# Recognition of a Bacterial DUF503 Protein by a Minibinder

The starting design is a helical minibinder of 88 residues that rests its first two helices against a DUF503 domain-containing protein from bacteria. Every structure and binding effect described here is computed rather than measured.

Target sequence: MYVCKCWFDIHLLEEPNSLKRKRQIIKSLKDRIWNKFRVSVAEVGENDLWQKAEIGIAFVSSTGIIAEQIFSKILNLIDSEEEVEIVDMFYDIEKIKS

Starting design: QDFEEDLEGMDLKELLELVDRTVDEVARRGDAEDEDFQELTRQAFRLLISYYMEARRARRGGRRDAEEVRESGEQLLAALRALRAFAQ

A model of the two together, with the target as the first chain:
Amino acid sequence: MYVCKCWFDIHLLEEPNSLKRKRQIIKSLKDRIWNKFRVSVAEVGENDLWQKAEIGIAFVSSTGIIAEQIFSKILNLIDSEEEVEIVDMFYDIEKIKS
Amino acid sequence: QDFEEDLEGMDLKELLELVDRTVDEVARRGDAEDEDFQELTRQAFRLLISYYMEARRARRGGRRDAEEVRESGEQLLAALRALRAFAQ
Repeated sequence: MYVCKCWFDIHLLEEPNSLKRKRQIIKSLKDRIWNKFRVSVAEVGENDLWQKAEIGIAFVSSTGIIAEQIFSKILNLIDSEEEVEIVDMFYDIEKIKS
Repeated sequence: QDFEEDLEGMDLKELLELVDRTVDEVARRGDAEDEDFQELTRQAFRLLISYYMEARRARRGGRRDAEEVRESGEQLLAALRALRAFAQ
């Protein structure tokens, strides 16, 4: 069994004039990730800055290949979002002893 | 062989398609469960991600990063060659 855990630090590209706008963008992104991949996705972190959001993701898979493919597609989805930029990221795909 | 020349300028979608196509060609041989195939494939994805992130970082003007991007690209191409050789 493989477990992927990852984290994205993203910056909103447009003017940071509203917490409501930030919430809409982040909710839309989270919803698209969940709908397409059925992975656990949550906004995490302790930043109150309007232009920044941290997104945590976790999932399990039967093979490391599937885990790598899913992560790579999640990365591409976020990277393709016109309203955000990835500033930093980490990921780890770990085999749970089998 | 055909992919050795063109990593520069590929976006993430194009890099993913290159790796996915290579993996699919090998998997059609009916041994997707082979441990060596699985490890080579995971290595190719890890190298793809590393190359892409280093290339993104190099766009921000790091000269040291340009050499790292070249090295990561060579490692990715080597991993793809290893996958294709596995399929033969």

From helix 1, the binder's Leu12 and Leu16 lie against the target helix around Ser72, Leu75 and Asn76. Helix 2 runs alongside, with Gln38 and Thr41 on target Ile65, Phe45 on Glu68 and Gln69, and Ile49 and Met53 reaching the neighboring strands. The binder's Arg42 and Arg46 pair with target Glu68, while its Tyr52 and Arg56 engage Asp79.

Each design is compared with the parent sequence, meaning the best one so far.

## Leu16Val and Arg29Val

If Leu16Val and Arg29Val are made, the binder is predicted to bind about equally well. The shorter Val16 keeps target Ser72 but leaves Asn76, which gains a backbone hydrogen bond from binder Lys13. Position 29 makes no lasting contact in either form. The parent stays.

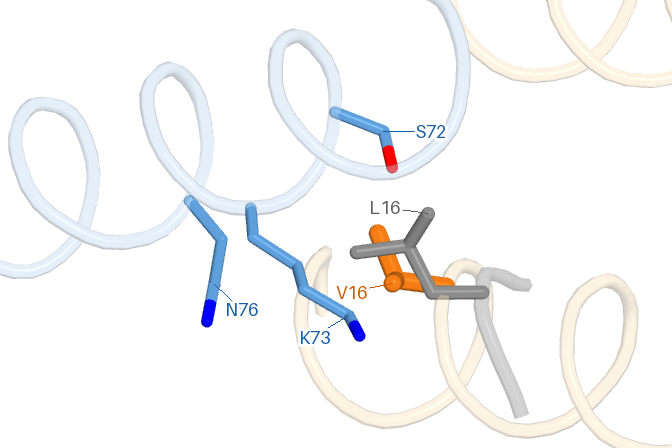
Leu16Val beside Ser72, Lys73 and Asn76, with the old side chain gray, the new one orange and target residues blue. The close-ups each come from a single predicted structure, whose polar contacts are dashed; the text counts only contacts that most of the models share.

## Gln38Met and Arg46Ser

Were the binder to take on Gln38Met and Arg46Ser, the expected result would be a loss of binding. Met38 lies on target Ile65 as glutamine does, but Ser46 only grazes Tyr91. Target Glu68 loses its salt bridges to both binder positions 46 and 42, a possible cause. Neither change is kept.

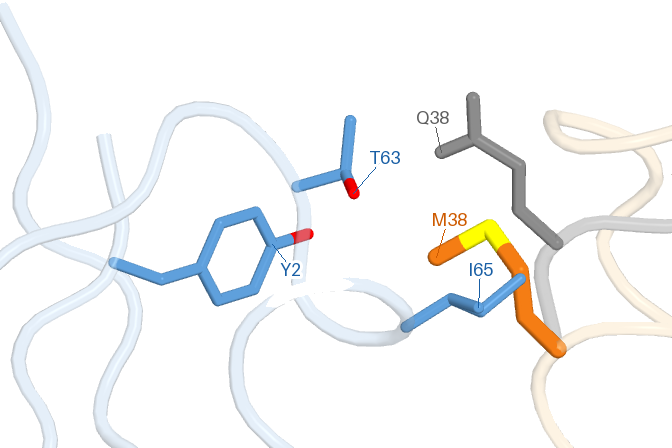
Gln38Met with target Tyr2, Thr63 and Ile65.

## Asp20Asn and Tyr52Phe

The modeled complex suggests that Asp20Asn with Tyr52Phe tightens binding. Asp20 scarcely reaches target Gln69, whereas the neutral amide of Asn20 hydrogen-bonds to it. Phe52 gives up the hydrogen bond to target Asp79 but still leans on it, and binder Phe37 settles onto Ile65. The new amide bond may explain the gain, though this pair cannot establish that. Both changes enter the parent sequence.

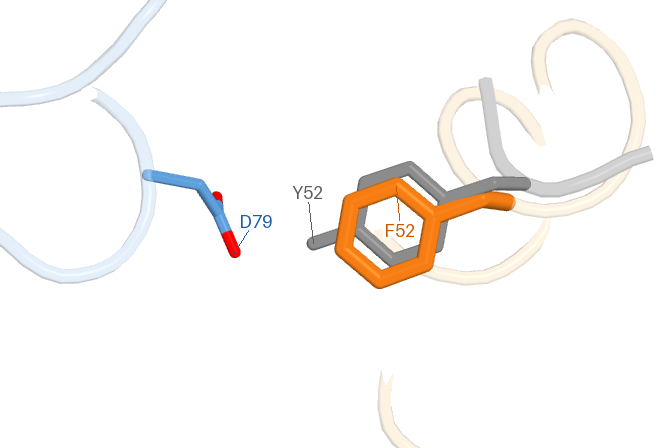
Tyr52Phe next to target Asp79.

## Gln38Tyr

Relative to the parent sequence, Gln38Tyr strengthens the predicted association. Glutamine rests only on target Ile65, while the tyrosine ring also covers Tyr2, Gly64 and Glu68. Glycine has no side chain, which probably leaves room for a broad, flat ring. Binder Arg42 loses its bridge to Glu68, but Asn20 and Asp24 gain hydrogen bonds to target Ser72 and Gln69, respectively. Tyr38 is carried forward.

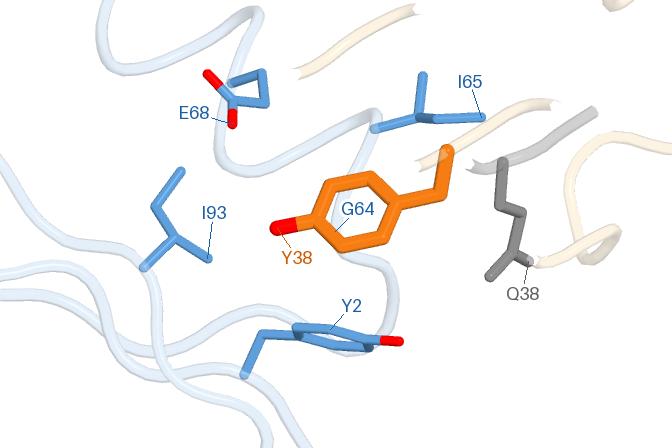
Gln38Tyr among target Tyr2, Gly64, Ile65, Glu68 and Ile93.

## Leu16Lys and Glu33Arg

If the binder undergoes Leu16Lys and Glu33Arg, its complex is expected to form far less readily. In the parent, Leu16 sits on target Ser72 and Asn76, and the loop residue Glu33 merely brushes Thr63. The new design has no reliable modeled placement, so its contacts cannot be read. Burying a charge at position 16 is one possible cost. The parent stays.

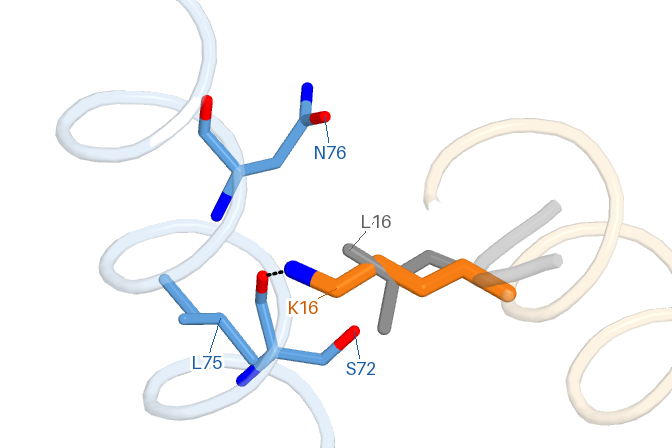
Leu16Lys with target Ser72, Leu75 and Asn76.

## Lys13Met and Arg42Val

Against the parent sequence, Lys13Met with Arg42Val is predicted to leave a much poorer binder. Met13 nearly loses the contact lysine makes with target Asn76, while Val42 still meets Glu68. Two salt bridges disappear, binder Glu35 to target Lys95 and binder Arg46 to target Asp92. Valine's low helix propensity may contribute, but the changes cannot be separated. Both are dropped.

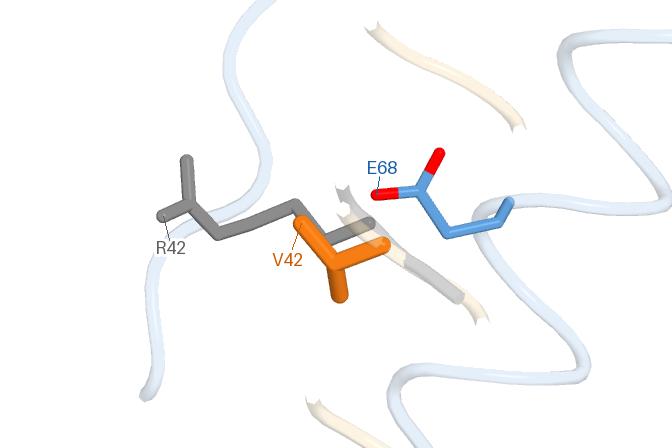
Arg42Val beside target Glu68.

## Tyr38Glu and Ile49Arg

If Tyr38Glu and Ile49Arg are made, the binder is expected to bind worse. Glu38 hydrogen-bonds to target Tyr2 and keeps Ile65, but uncovers Gly64 and Glu68. Arg49 retains isoleucine's contacts with target Phe71, Met89 and Tyr91 and adds a salt bridge to Glu68. The new polar bonds may not repay losing the ring and placing a charge in a nonpolar patch. The parent stands.

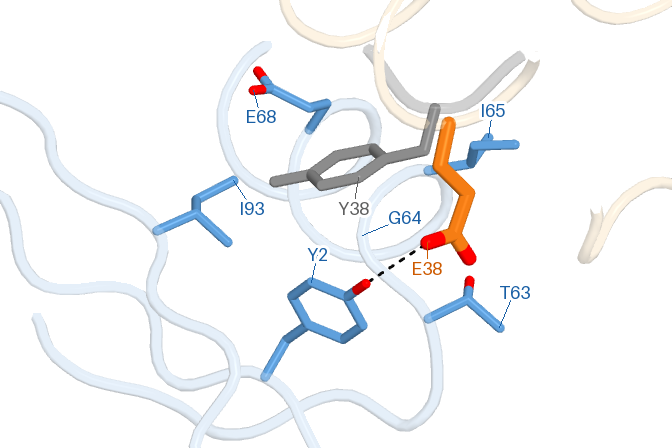
Tyr38Glu among target Tyr2, Thr63, Gly64, Ile65, Glu68 and Ile93.

## Arg46Gln

Were the binder to take on Arg46Gln, the predicted result would be essentially no change in binding. Glutamine keeps the contact with target Tyr91 and forfeits arginine's salt bridge to Asp92. That bridge appears to be worth little, as is common when water competes for the charges. Arg46 remains.

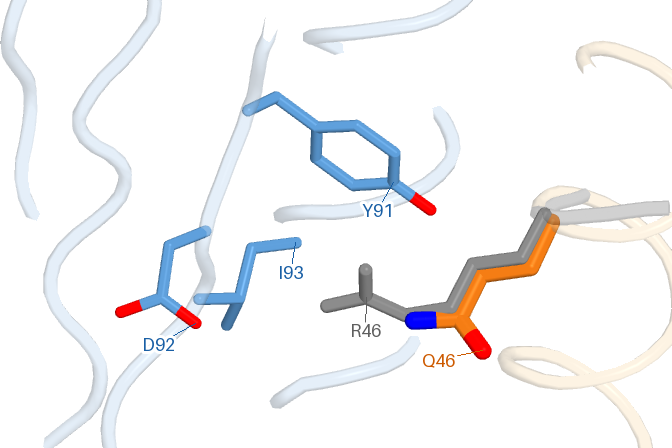
Arg46Gln near target Tyr91, Asp92 and Ile93.

## Leu16Tyr and Phe52Asn

The modeled complex suggests that Leu16Tyr with Phe52Asn greatly loosens binding. Tyr16 keeps target Asn76 but trades Ser72 for Leu75. Position 52 swaps a faint touch on target Asp79 for one on Leu75, and binder Leu12 loses both of those residues. A bulky ring at 16 and a small polar group at 52 may together disturb the packing here. Neither is kept.

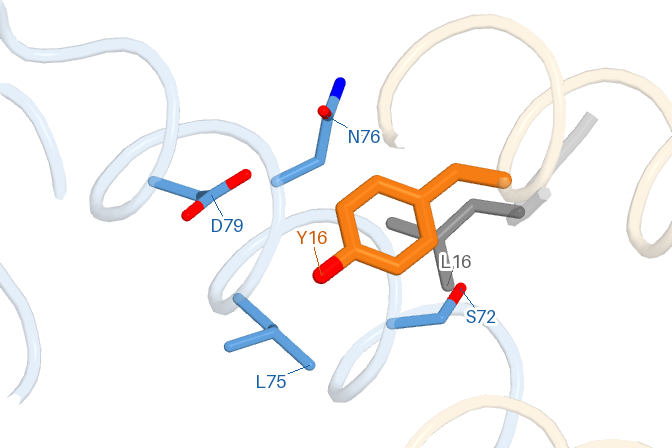
Leu16Tyr with target Ser72, Leu75, Asn76 and Asp79.

## Glu33Tyr and Tyr38Val

Relative to the parent sequence, Glu33Tyr with Tyr38Val weakens the predicted association. Tyr33 finds no stable partner, losing glutamate's light touch on target Thr63. Val38 holds only Ile65 of the patch that tyrosine covers. Binder Arg42 recovers target Gly64 and its bridge to Glu68, but this apparently cannot replace the ring. The parent is retained.

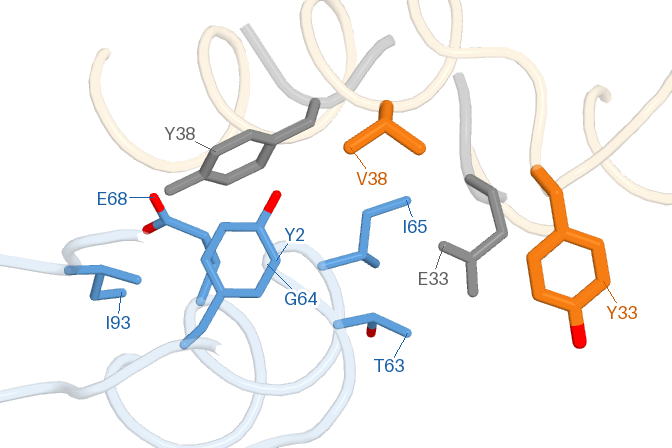
Tyr38Val and Glu33Tyr with target Tyr2, Thr63, Gly64, Ile65, Glu68 and Ile93.

## Phe45Tyr

If the binder undergoes Phe45Tyr, its complex is predicted to form less readily. The ring stays on target Glu68 and Ser72 but leaves Gln69, which also loses its hydrogen bond to binder Asn20. The added hydroxyl gains no bond to the target, suggesting a close fit with no place for an extra polar group. Phe45 stays.

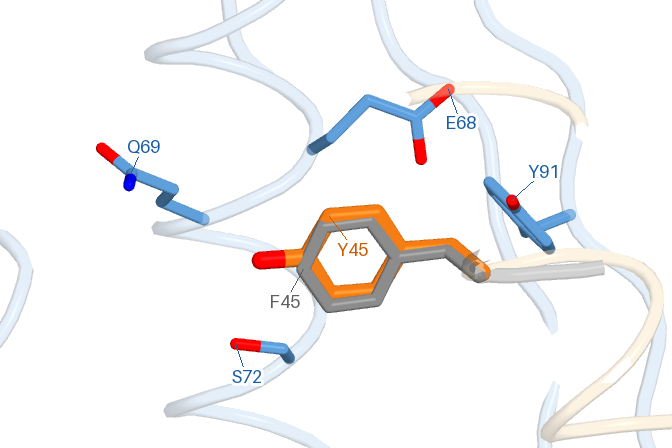
Phe45Tyr against target Glu68, Gln69, Ser72 and Tyr91.

## Leu16Val and Thr41Val

Against the parent sequence, Leu16Val with Thr41Val is predicted to give a better binder. Val16 again keeps target Ser72 and releases Asn76, and binder Asn20 now also packs against Gln69. Val41 meets target Ile65 as threonine does, but with a methyl replacing the hydroxyl, a natural match for a hydrocarbon partner. Since Leu16Val appeared in a neutral pair earlier, Val41 is the likelier contributor, though it is not tested alone. Both are carried forward.

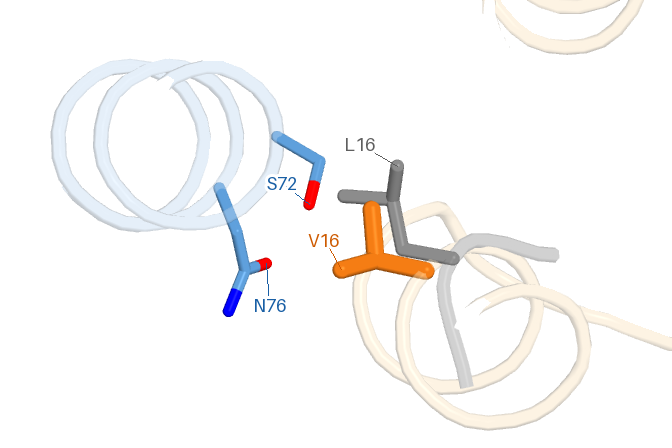
Leu16Val beside target Ser72 and Asn76.

## Phe45Arg and Phe52Lys

If Phe45Arg and Phe52Lys are made, the binder is expected to bind far worse. Arg45 forms a salt bridge with target Glu68 and shifts from Gln69 and Ser72 to Phe71 and Tyr91. Lys52 loses the ring's contact with target Asp79, despite its complementary charge. The binder's Leu12, Lys13 and Val16 all lose contacts, suggesting that the rings help seat helix 1. Both changes are discarded.

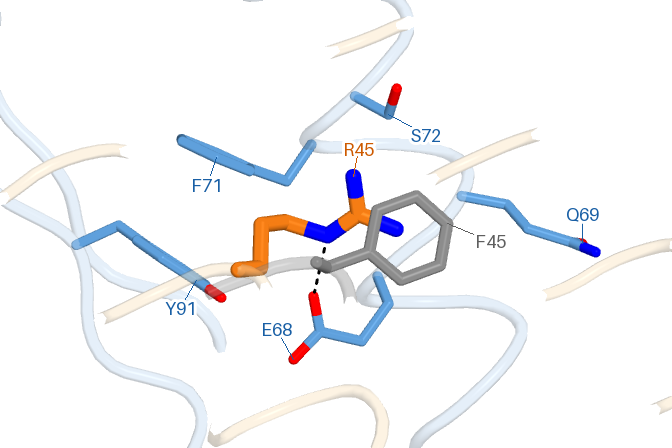
Phe45Arg among target Glu68, Gln69, Phe71, Ser72 and Tyr91.

## Phe52Tyr and Arg84Ala

Were the binder to take on Phe52Tyr and Arg84Ala, predicted binding would be about unchanged. Tyr52 restores the hydrogen bond to target Asp79, while position 84, on helix 3, has no persistent target contact either way. The bond may only repay the cost of stripping water from the hydroxyl. The parent stays.

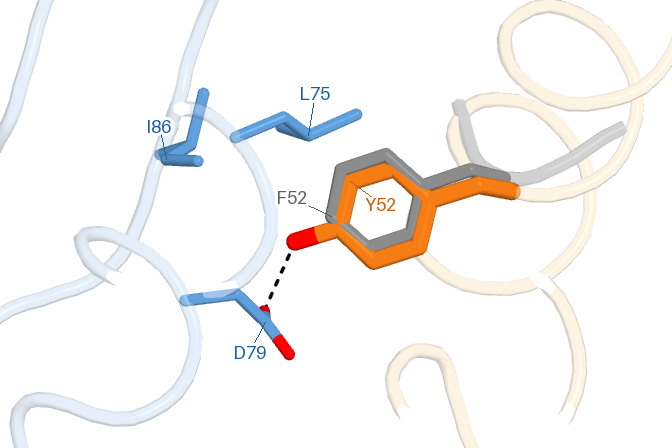
Phe52Tyr with target Leu75, Asp79 and Ile86.

## Arg42Ser and Phe52Tyr

The modeled complex suggests that Arg42Ser with Phe52Tyr makes little difference to binding. Ser42 hydrogen-bonds to target Glu68 where arginine packs against it. Tyr52 again bonds to target Asp79 and also reaches Met89. Position 42 thus seems not to require a positive charge. The parent is retained.

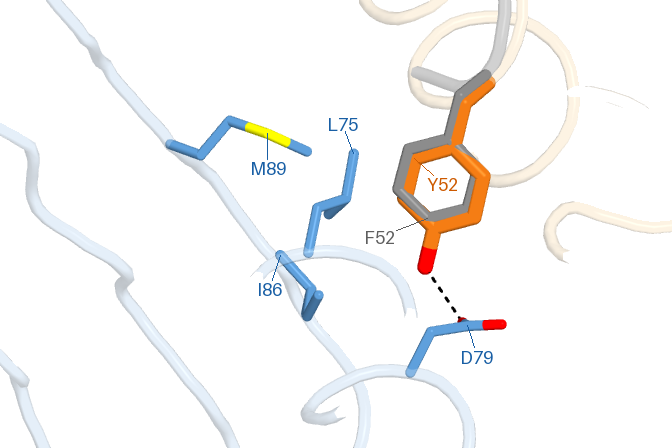
Phe52Tyr with target Leu75, Asp79, Ile86 and Met89.

## Asn20Asp

Relative to the parent sequence, Asn20Asp weakens the predicted association. Asparagine hydrogen-bonds to target Gln69 and Ser72, whereas aspartate only skims Gln69 and Lys73. The side chains are similar in size, so the site probably prefers a neutral amide that can donate hydrogen bonds. This reversal supports a role for Asn20 in the earlier gain alongside Tyr52Phe. Asn20 stays.

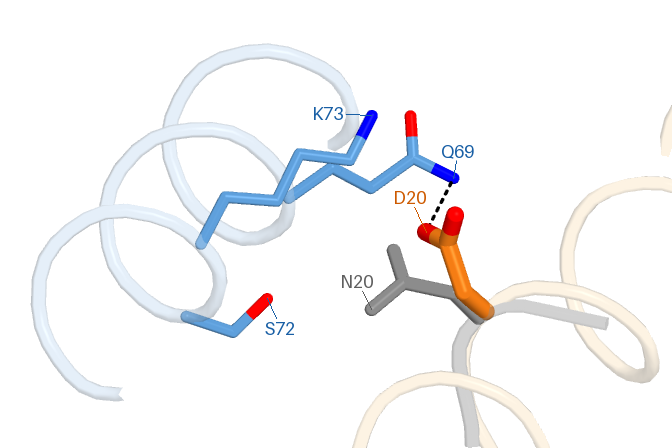
Asn20Asp near target Gln69, Ser72 and Lys73.

## What the target asks of a binder

The best design overall carries Leu16Val, Asp20Asn, Gln38Tyr, Thr41Val and Tyr52Phe. It is predicted to bind far better than the start, with a confidently modeled interface.

Final design: QDFEEDLEGMDLKELVELVNRTVDEVARRGDAEDEDFYELVRQAFRLLISYFMEARRARRGGRRDAEEVRESGEQLLAALRALRAFAQ

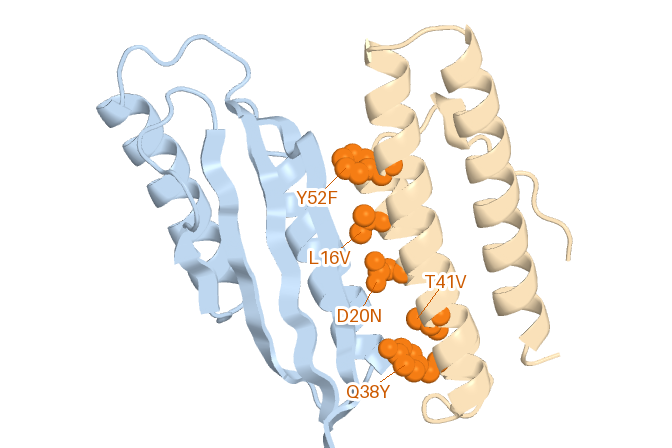
The whole final complex, with the target pale blue, the binder pale orange and side chains that differ from the start as orange spheres.

The predictions favor close packing along the target helix, supported by neutral hydrogen bonds. Single changes give the clearest preferences: binder Tyr38 over target Tyr2, Gly64 and Ile65; binder Phe45 against Glu68, Gln69 and Ser72; and binder Asn20 bonded to Gln69 and Ser72.

Paired changes suggest valine at binder position 41, leucine or valine at 16, a nonpolar residue at 49, and either phenylalanine or tyrosine at 52. The binder's Leu12, Phe37, Met53 and Arg56 complete much of the interface but are untested. Positions 42 and 46 can accept serine and glutamine, respectively.

The predictions argue against aspartate at 20 and an added hydroxyl at 45. Less certainly, they disfavor lysine or tyrosine at 16, the pairing of Met13 with Val42, and giving up the rings at 38, 45 and 52 or the isoleucine at 49, even in exchange for a salt bridge.